The nanobody covers a charged helical surface and the extended N-terminal segment of its target, a trigger factor C-terminal domain-containing protein from the Parcubacteria group. All structures and effects on binding are computed, so they are plausible estimates rather than measurements.

Target: MAEFKIEEPKFNPQQIEEISQRAQELIGNTVESPQKREVLKEVIREKIQTAYLPKVNPQQQEEEIPAKFSQIKNLPEEKKVDALVKIAIQDSIADAVKNAQKLGPYYIDALHDALVDEFLNILIQQKKI

Starting binder: QVQLVESGGGLVQPGGSLRLSCAASGFTSSISLMGWYRQAPGKQRELVARFLLFFFARYADSVKGRFTISGDNAKNTVYLQMNSLKPEDTAVYYCNADSGVSPDSDEYEDYWGQGTQVTVSS

Co-folded model of the target and the binder:
């Protein structure tokens, strides 16, 4: 009989470091600032906006179907958001945004809101904020 | 082969507490998301609480501060501690487990338990 196994968390360490460095720049190196959540809101917005902006060849982004999109497209709303968050944390925010753009602007907003709390918790756990 | 079995439901007075358990067995792949949903008679199923990767829990606004999701990997069990129960919490509570969508796998797996009744009545 197969054993039950809950997947261990996987984080993209380069992305964690980028977010941490940008947050510290905005905080001015005051880690006890009551503004940490608001700063992270701005950092996550920047990362999403950068991934969302058209490139020189925006046709490639719009015509490509992300490999997992058909699985995401048909999920209930709350599971779509969870799938996007998992991609953002384990792969990259850019990959999650590609999927969210095809789902619609509601999912961009939902992704931003969810990632602020997720990355805040990750950064606190890793002592990087 | 996969089974999720809920237990711990029952009848309780307003303000009371219950602890639900979901025992999991038979998985052949990794599961990354687990949680609880509920469905009251005549209503759509709604999210109550979910783990993302066991580090981060999400809660419906209506249960924040009152309900806590937790897990025990050694027992393959997920719990929902429900405090300060209200009549509007009356519902069948379902355990859910899914693989999420992963870059490492093409398969999406989604499993549900049979449900356990929680009734909050004065």
């Amino acid at each position: 009989m197969a054993e039950f196994k809950i997947e261990e968390p996987k984080f993209n360490p380069q992305q964690i470091e980028e977010i941490s460095q940008r947050a510290q720049e905005l905080i001015g190196n005051t880690v006890e600032s009551p503004q940490k959540r608001e700063v992270l809101k701005e950092v996550i917005r920047e990362k999403i906006q950068t991934a969302y902006l058209p490139k020189v060849n925006p046709q490639q982004q719009e015509e490509e179907i992300p490999a997992k999109f058909s699985q995401i497209k048909n999920l209930p709303e709350e599971k779509k958001v969870d799938a996007l968050v998992k991609i953002a944390i384990q792969d990259s925010i850019a990959d999650a945004v590609k999927n969210a753009q095809k789902l619609g602007p509601y999912y961009i907003d939902a992704l931003h809101d969810a990632l602020v709390d997720e990355f805040l918790n990750i950064l606190i756990q890793q002592k990087k904020i | 082969q996969v089974q999720l079995v809920e237990s711990g439901g029952g009848l309780v007075q307003p303000g009371g507490s219950l602890r639900l358990s979901c025992a999991a067995s038979g998985f052949t792949s990794s599961i990354s998301l687990m949680g609880w949903y509920r469905q009251a008679p005549g209503k759509q199923r709604e999210l109550v609480a979910r783990f993302l990767l066991f580090f981060f829990a999400r809660y419906a606004d209506s249960v924040k501060g009152r309900f806590t999701i937790s897990g025990d990997n050694a027992k393959n069990t997920v719990y929902l501690q429900m405090n300060s129960l209200k009549p509007e919490d009356t519902a069948v509570y379902y355990c859910n487990a899914d693989s999420g969508v992963s870059p490492d796998s093409d398969e999406y797996e989604d499993y549900w338990g049979q449900g356990t009744q929680v009734t909050v009545s004065s």

Numbering is sequential along each chain, not by an antibody scheme. Initially, CDR1 pairs with the backbone of target K5 and E7, CDR2 arginines form salt bridges with target D82, and CDR3 aspartates meet target K68 and K79.

## Mutant 1

N96->Q, V101->W and Y108->Q are predicted to destabilize the starting complex. Originally, N96 hydrogen-bonds to target K79, Y108 rests on target L75, and V101 fits among target K68, Q71, I72 and A83. Tryptophan may be too large there, but this CDR3 mutant cannot be placed reliably.

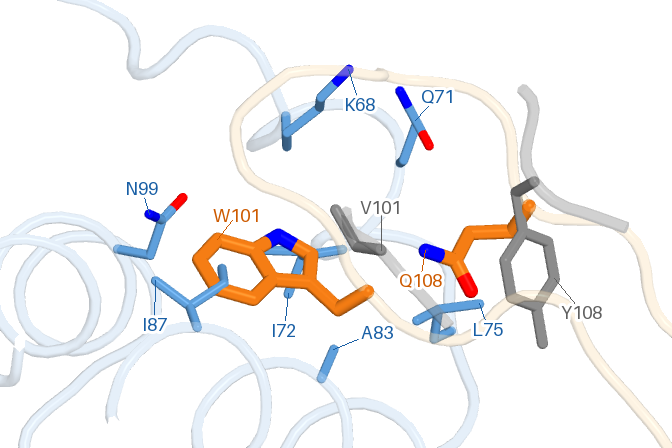
V101->W and Y108->Q are overlaid on the earlier pose near target I72, L75 and A83, with old side chains gray, new ones orange and target residues blue. Only one of the repeated predictions is pictured each time, with dashes for its possible hydrogen bonds; a bond that most other predictions lack is treated as absent in the text.

## Mutant 2

Together, L53->F, F55->Y and D110->E are predicted to stabilize the complex. In CDR2, L53 only grazed target P9 and Q90, whereas the larger phenylalanine lies against both and against E7, E8 and K86. The Y55 hydroxyl adds a hydrogen bond to target Q125, and E110 in CDR3 preserves the salt bridge to target K79. Fuller packing plausibly helps, although no mutation is isolated. All three carry forward in the best design so far.

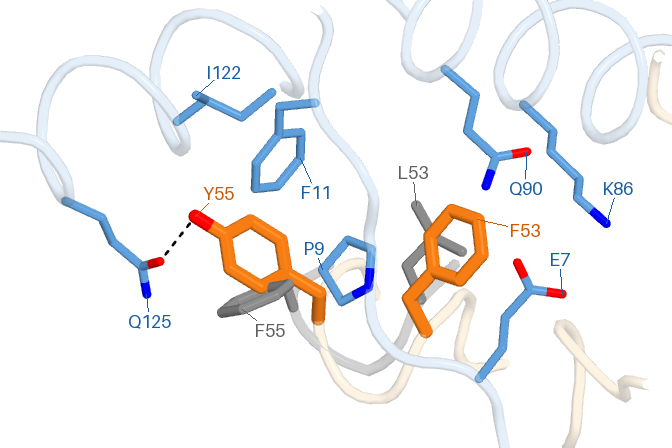
L53->F and F55->Y are shown with target P9, F11, K86 and Q125.

## Mutant 3

Strong destabilization is predicted for I31->T, D98->Q and E109->Y. In CDR1, I31 had touched target F4; in CDR3, D98 paired with target K79, while E109 had no steady partner. The mutant's binding geometry is uncertain, leaving the cause open.

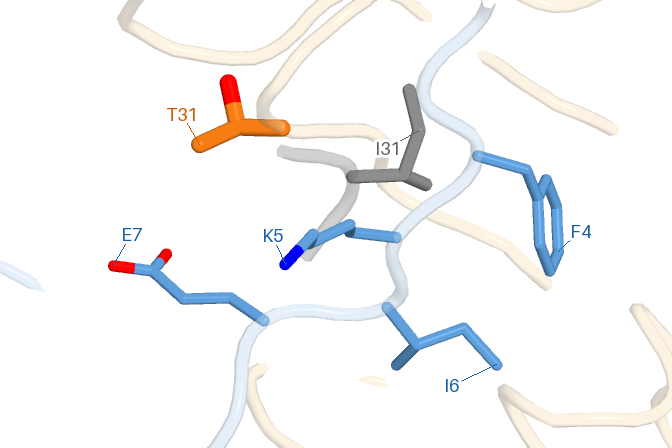
I31->T appears beside target F4 through E7.

## Mutant 4

F53->L, R58->I and S99->A are expected to destabilize the complex greatly. No dependable pose emerges, but the mutations remove the F53 ring and the R58 salt bridge to target D82, both plausible losses for CDR2. S99 in CDR3 had bonded to target K86 through its backbone, which alanine could also do.

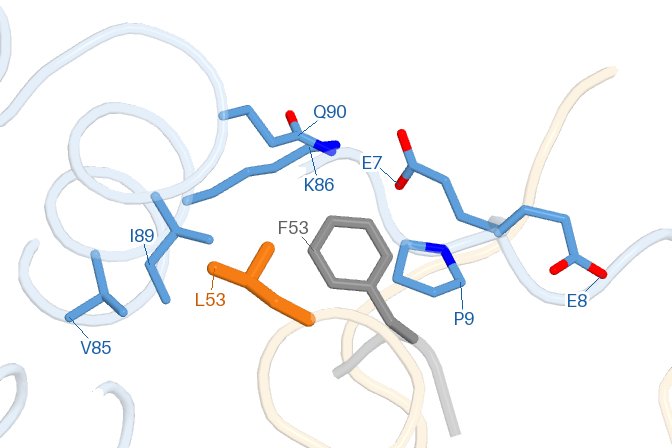
F53->L is drawn among target E7, P9, K86 and Q90.

## Mutant 5

With F27->E, S32->I and E110->G, the predicted complex is much less stable. Its arrangement is unresolved, but the side chains that hydrogen-bonded to target K86 (S32) and paired with target K79 (E110) are gone. In CDR1, E27 may also repel target E3, which F27 had touched.

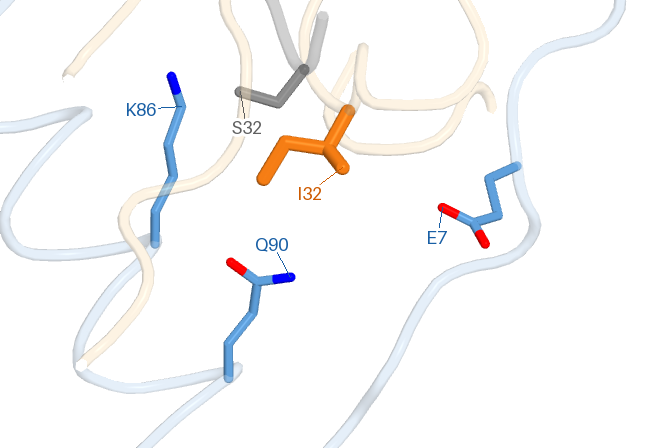
S32->I is shown near target E7, K86 and Q90.

## Mutant 6

I31->T, D98->Q and V101->L leave predicted stability about the same and are not retained. T31 only brushes target F4 and Q98 gives up the salt bridge to target K79, while L101 keeps valine's contacts. Since the first two mutations are tolerated here, E109->Y becomes the likelier cause in mutant 3, though the contacts do not explain why.

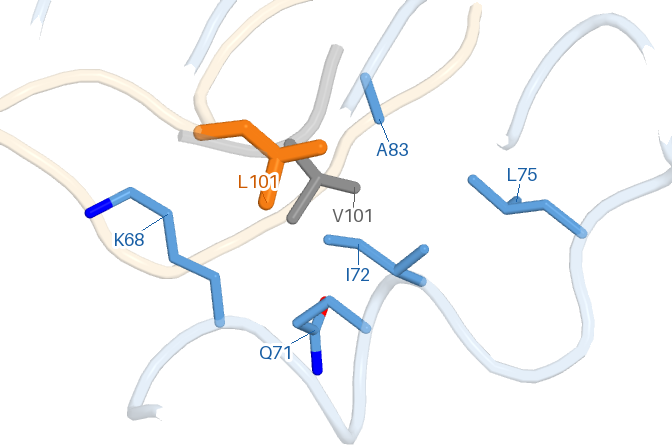
V101->L faces target K68, I72 and A83.

## Mutant 7

Little change in stability is predicted for F27->A, F56->V and V101->I. In CDR2, the smaller V56 loses target F11, I89 and I122, and A27 in CDR1 scarcely reaches target A2. I101 adds contacts with target Q71 and L75, so gains may offset losses. The best design so far remains mutant 2.

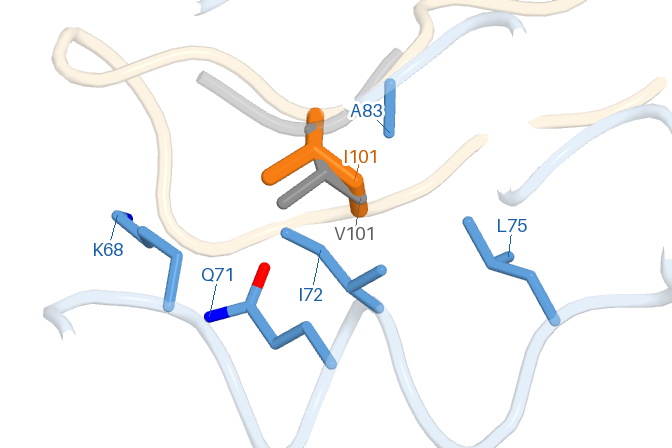
V101->I is drawn with target Q71, I72 and L75.

## Mutant 8

T28->I, S30->G and R58->I are predicted to destabilize the complex. In CDR1, I28 meets target I6 but loses threonine's backbone pairing with target A2, while the G30 backbone bonds to target E7. I58 finds no lasting partner, and losing the salt bridge to target D82 may outweigh the new contacts.

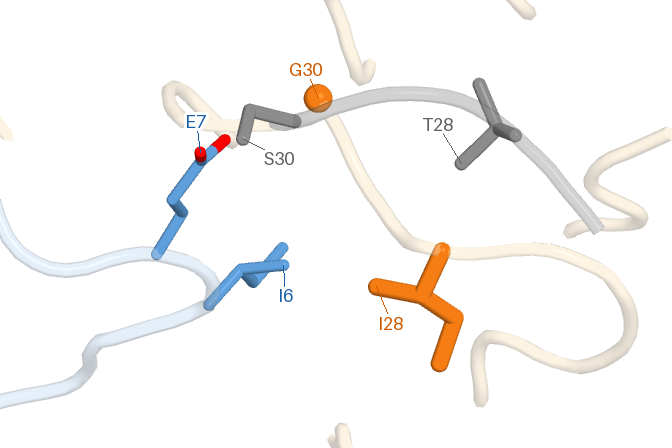
T28->I and S30->G appear near target I6 and E7, with the old binder overlaid on the new pose.

## Mutant 9

The prediction for R58->G, S102->G and D106->S is a severely destabilized complex. R58 and D106 had formed salt bridges with target D82 and K68, respectively, and the S102 backbone also bonded to K68. Lost charge pairing and a looser CDR3 could both contribute, though the mutant's placement is unreliable.

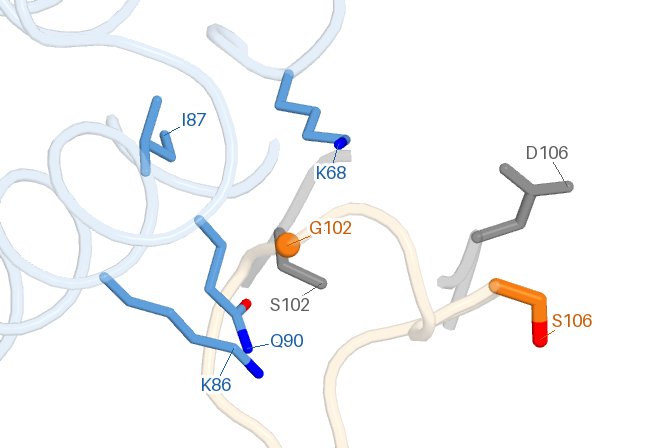
S102->G and D106->S are shown with target K68, K86, I87 and Q90.

## Mutant 10

Combining F53->M, N96->W and S102->W destabilizes the modelled complex. M53 loses target E8 and Q90. Both tryptophans exchange hydrogen bonds for packing, W96 against target K79 and W102 against target K68, A83, K86 and I87. Bulk may be a poor substitute for polar contacts on this lysine-rich surface.

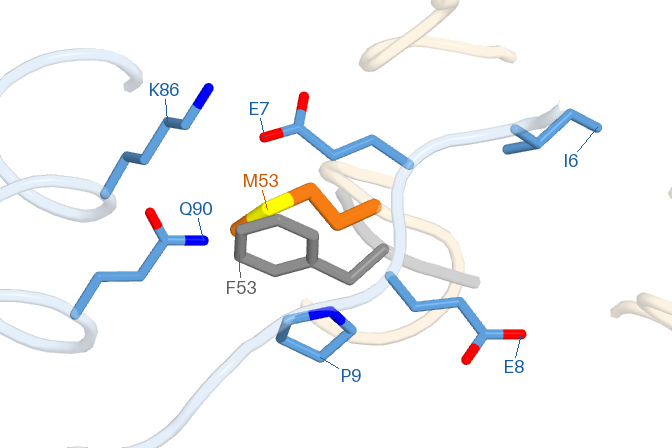
F53->M lies near target E7, P9 and K86.

## Mutant 11

F27->W, I31->F and E110->F are predicted to destabilize the complex sharply. Larger rings may crowd CDR1 where F27 and I31 met target A2 through F4, and F110 cannot form glutamate's salt bridge with target K79. Without a trustworthy pose, both explanations are tentative.

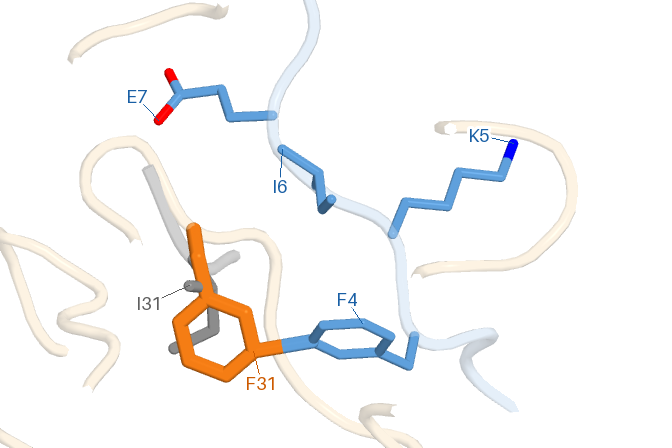
I31->F is drawn alongside target F4 through E7.

## Mutant 12

Destabilization is predicted with L33->D, Y55->W and P103->L. In CDR1, D33 gains a salt bridge to target K86 but puts a negative charge where leucine touched target D82, which may be unfavorable. W55 loses the hydrogen bond to target Q125, and CDR3 position 103 moves from target D91 to K68.

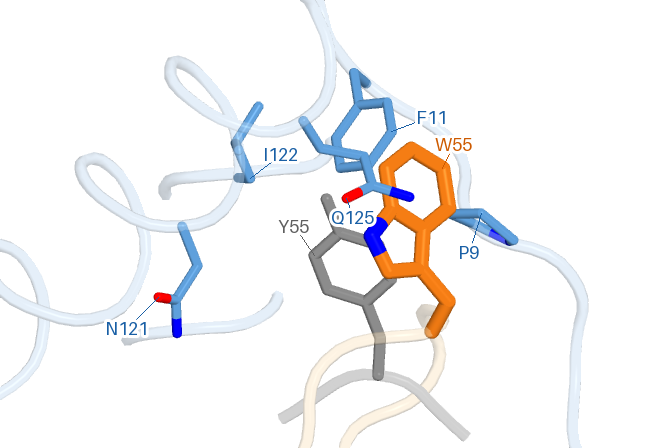
Y55->W appears with target P9, F11 and Q125.

## Mutant 13

L33->A, F54->N and D98->Q are predicted to stabilize the complex strongly. A33 makes less contact with target D82, N54 in CDR2 still touches target I6, and Q98 replaces the salt bridge to target K79 with a hydrogen bond. The binder shifts, adding backbone pairing between I31 and target K5 and a hydrogen bond from S32 to target E7. Smaller side chains at 33 and 54 may allow this seating, but neither is tested alone. All three mutations join the best design so far.

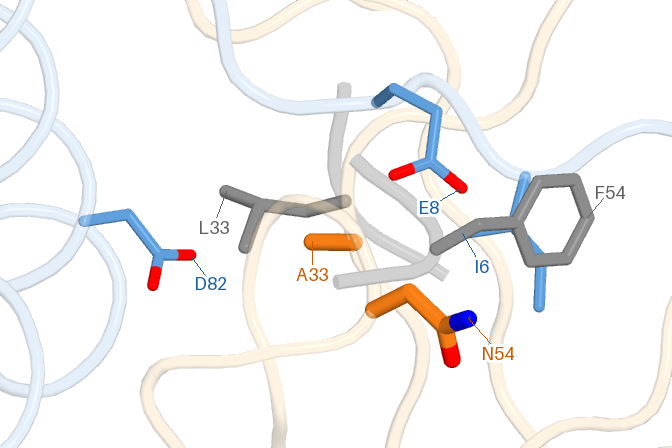
F54->N and L33->A are shown with target I6, E8 and D82.

## Mutant 14

Relative to mutant 13, I31->T, S99->V and V101->L bring a large predicted destabilization. T31 keeps isoleucine's contacts, and neither side chain at 99 engages the target steadily. V101 had touched target D82 and K86, bonding to K86 through its backbone, whereas L101 lies against target K68 and Q71. This relocation may be costly in the shifted pose, although leucine was tolerated in mutant 6; V99 might also reshape CDR3.

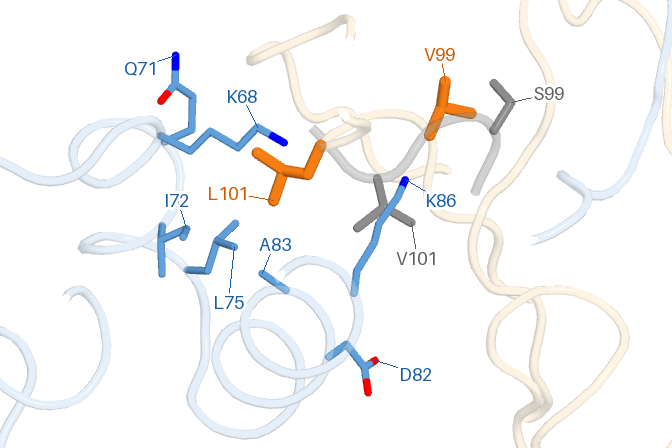
V101->L and S99->V are drawn with target K68, Q71, D82 and K86.

## Mutant 15

R50->K, L52->F and Y108->F are expected to destabilize the complex substantially. In CDR2, R50 had paired with target D82 and L52 lay against target D82 and V85; Y108 leaned on target K79. The new contacts cannot be established, but lysine's different geometry or a bulkier residue 52 may disturb the fit around target D82.

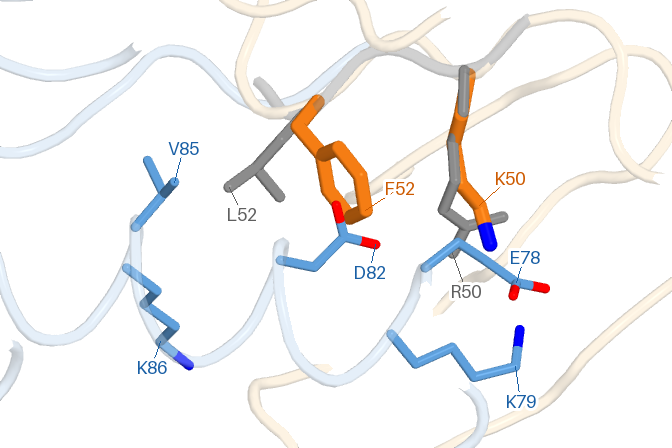
R50->K and L52->F are overlaid on the earlier pose near target E78, D82 and V85.

## The resulting design

Mutant 13 is the best overall, carrying L33->A, L53->F, F54->N, F55->Y, D98->Q and D110->E. Its complex is predicted to be far more stable than the starting one, with moderate confidence in the interface.

Final binder: QVQLVESGGGLVQPGGSLRLSCAASGFTSSISAMGWYRQAPGKQRELVARFLFNYFARYADSVKGRFTISGDNAKNTVYLQMNSLKPEDTAVYYCNAQSGVSPDSDEYEEYWGQGTQVTVSS

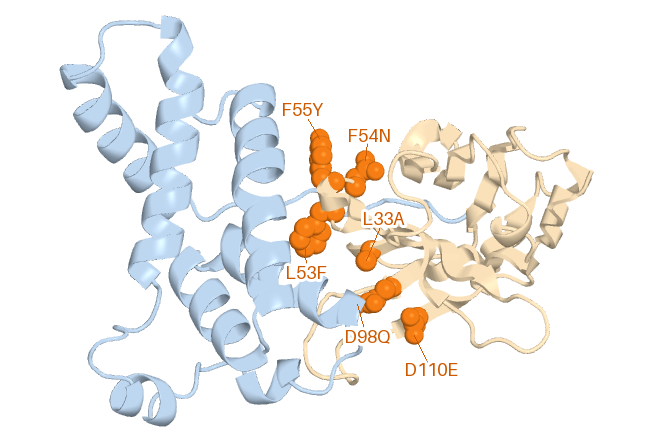
The final complex shows the target in pale blue, the binder in pale orange and side chains that differ from the start as orange spheres.

## What the target favors

The predictions favor binder arginines at 50 and 58 for target D82, and an acidic residue at 110 for target K79, with neutral glutamine sufficient at 98. Hydrophobic F27, I31 and M34 cover target F4, while the CDR1 backbone pairs with target K5 and E7. Aromatic F53 and Y55 span target P9 and the neighboring helices. Compact residues at binder positions 33, 54 and 101 suit the final pose.

The predictions argue against removing the binder's charges at 58 or 110 and against adding tryptophans at the interface. Because every mutant combines several mutations, these preferences are inferences from combinations.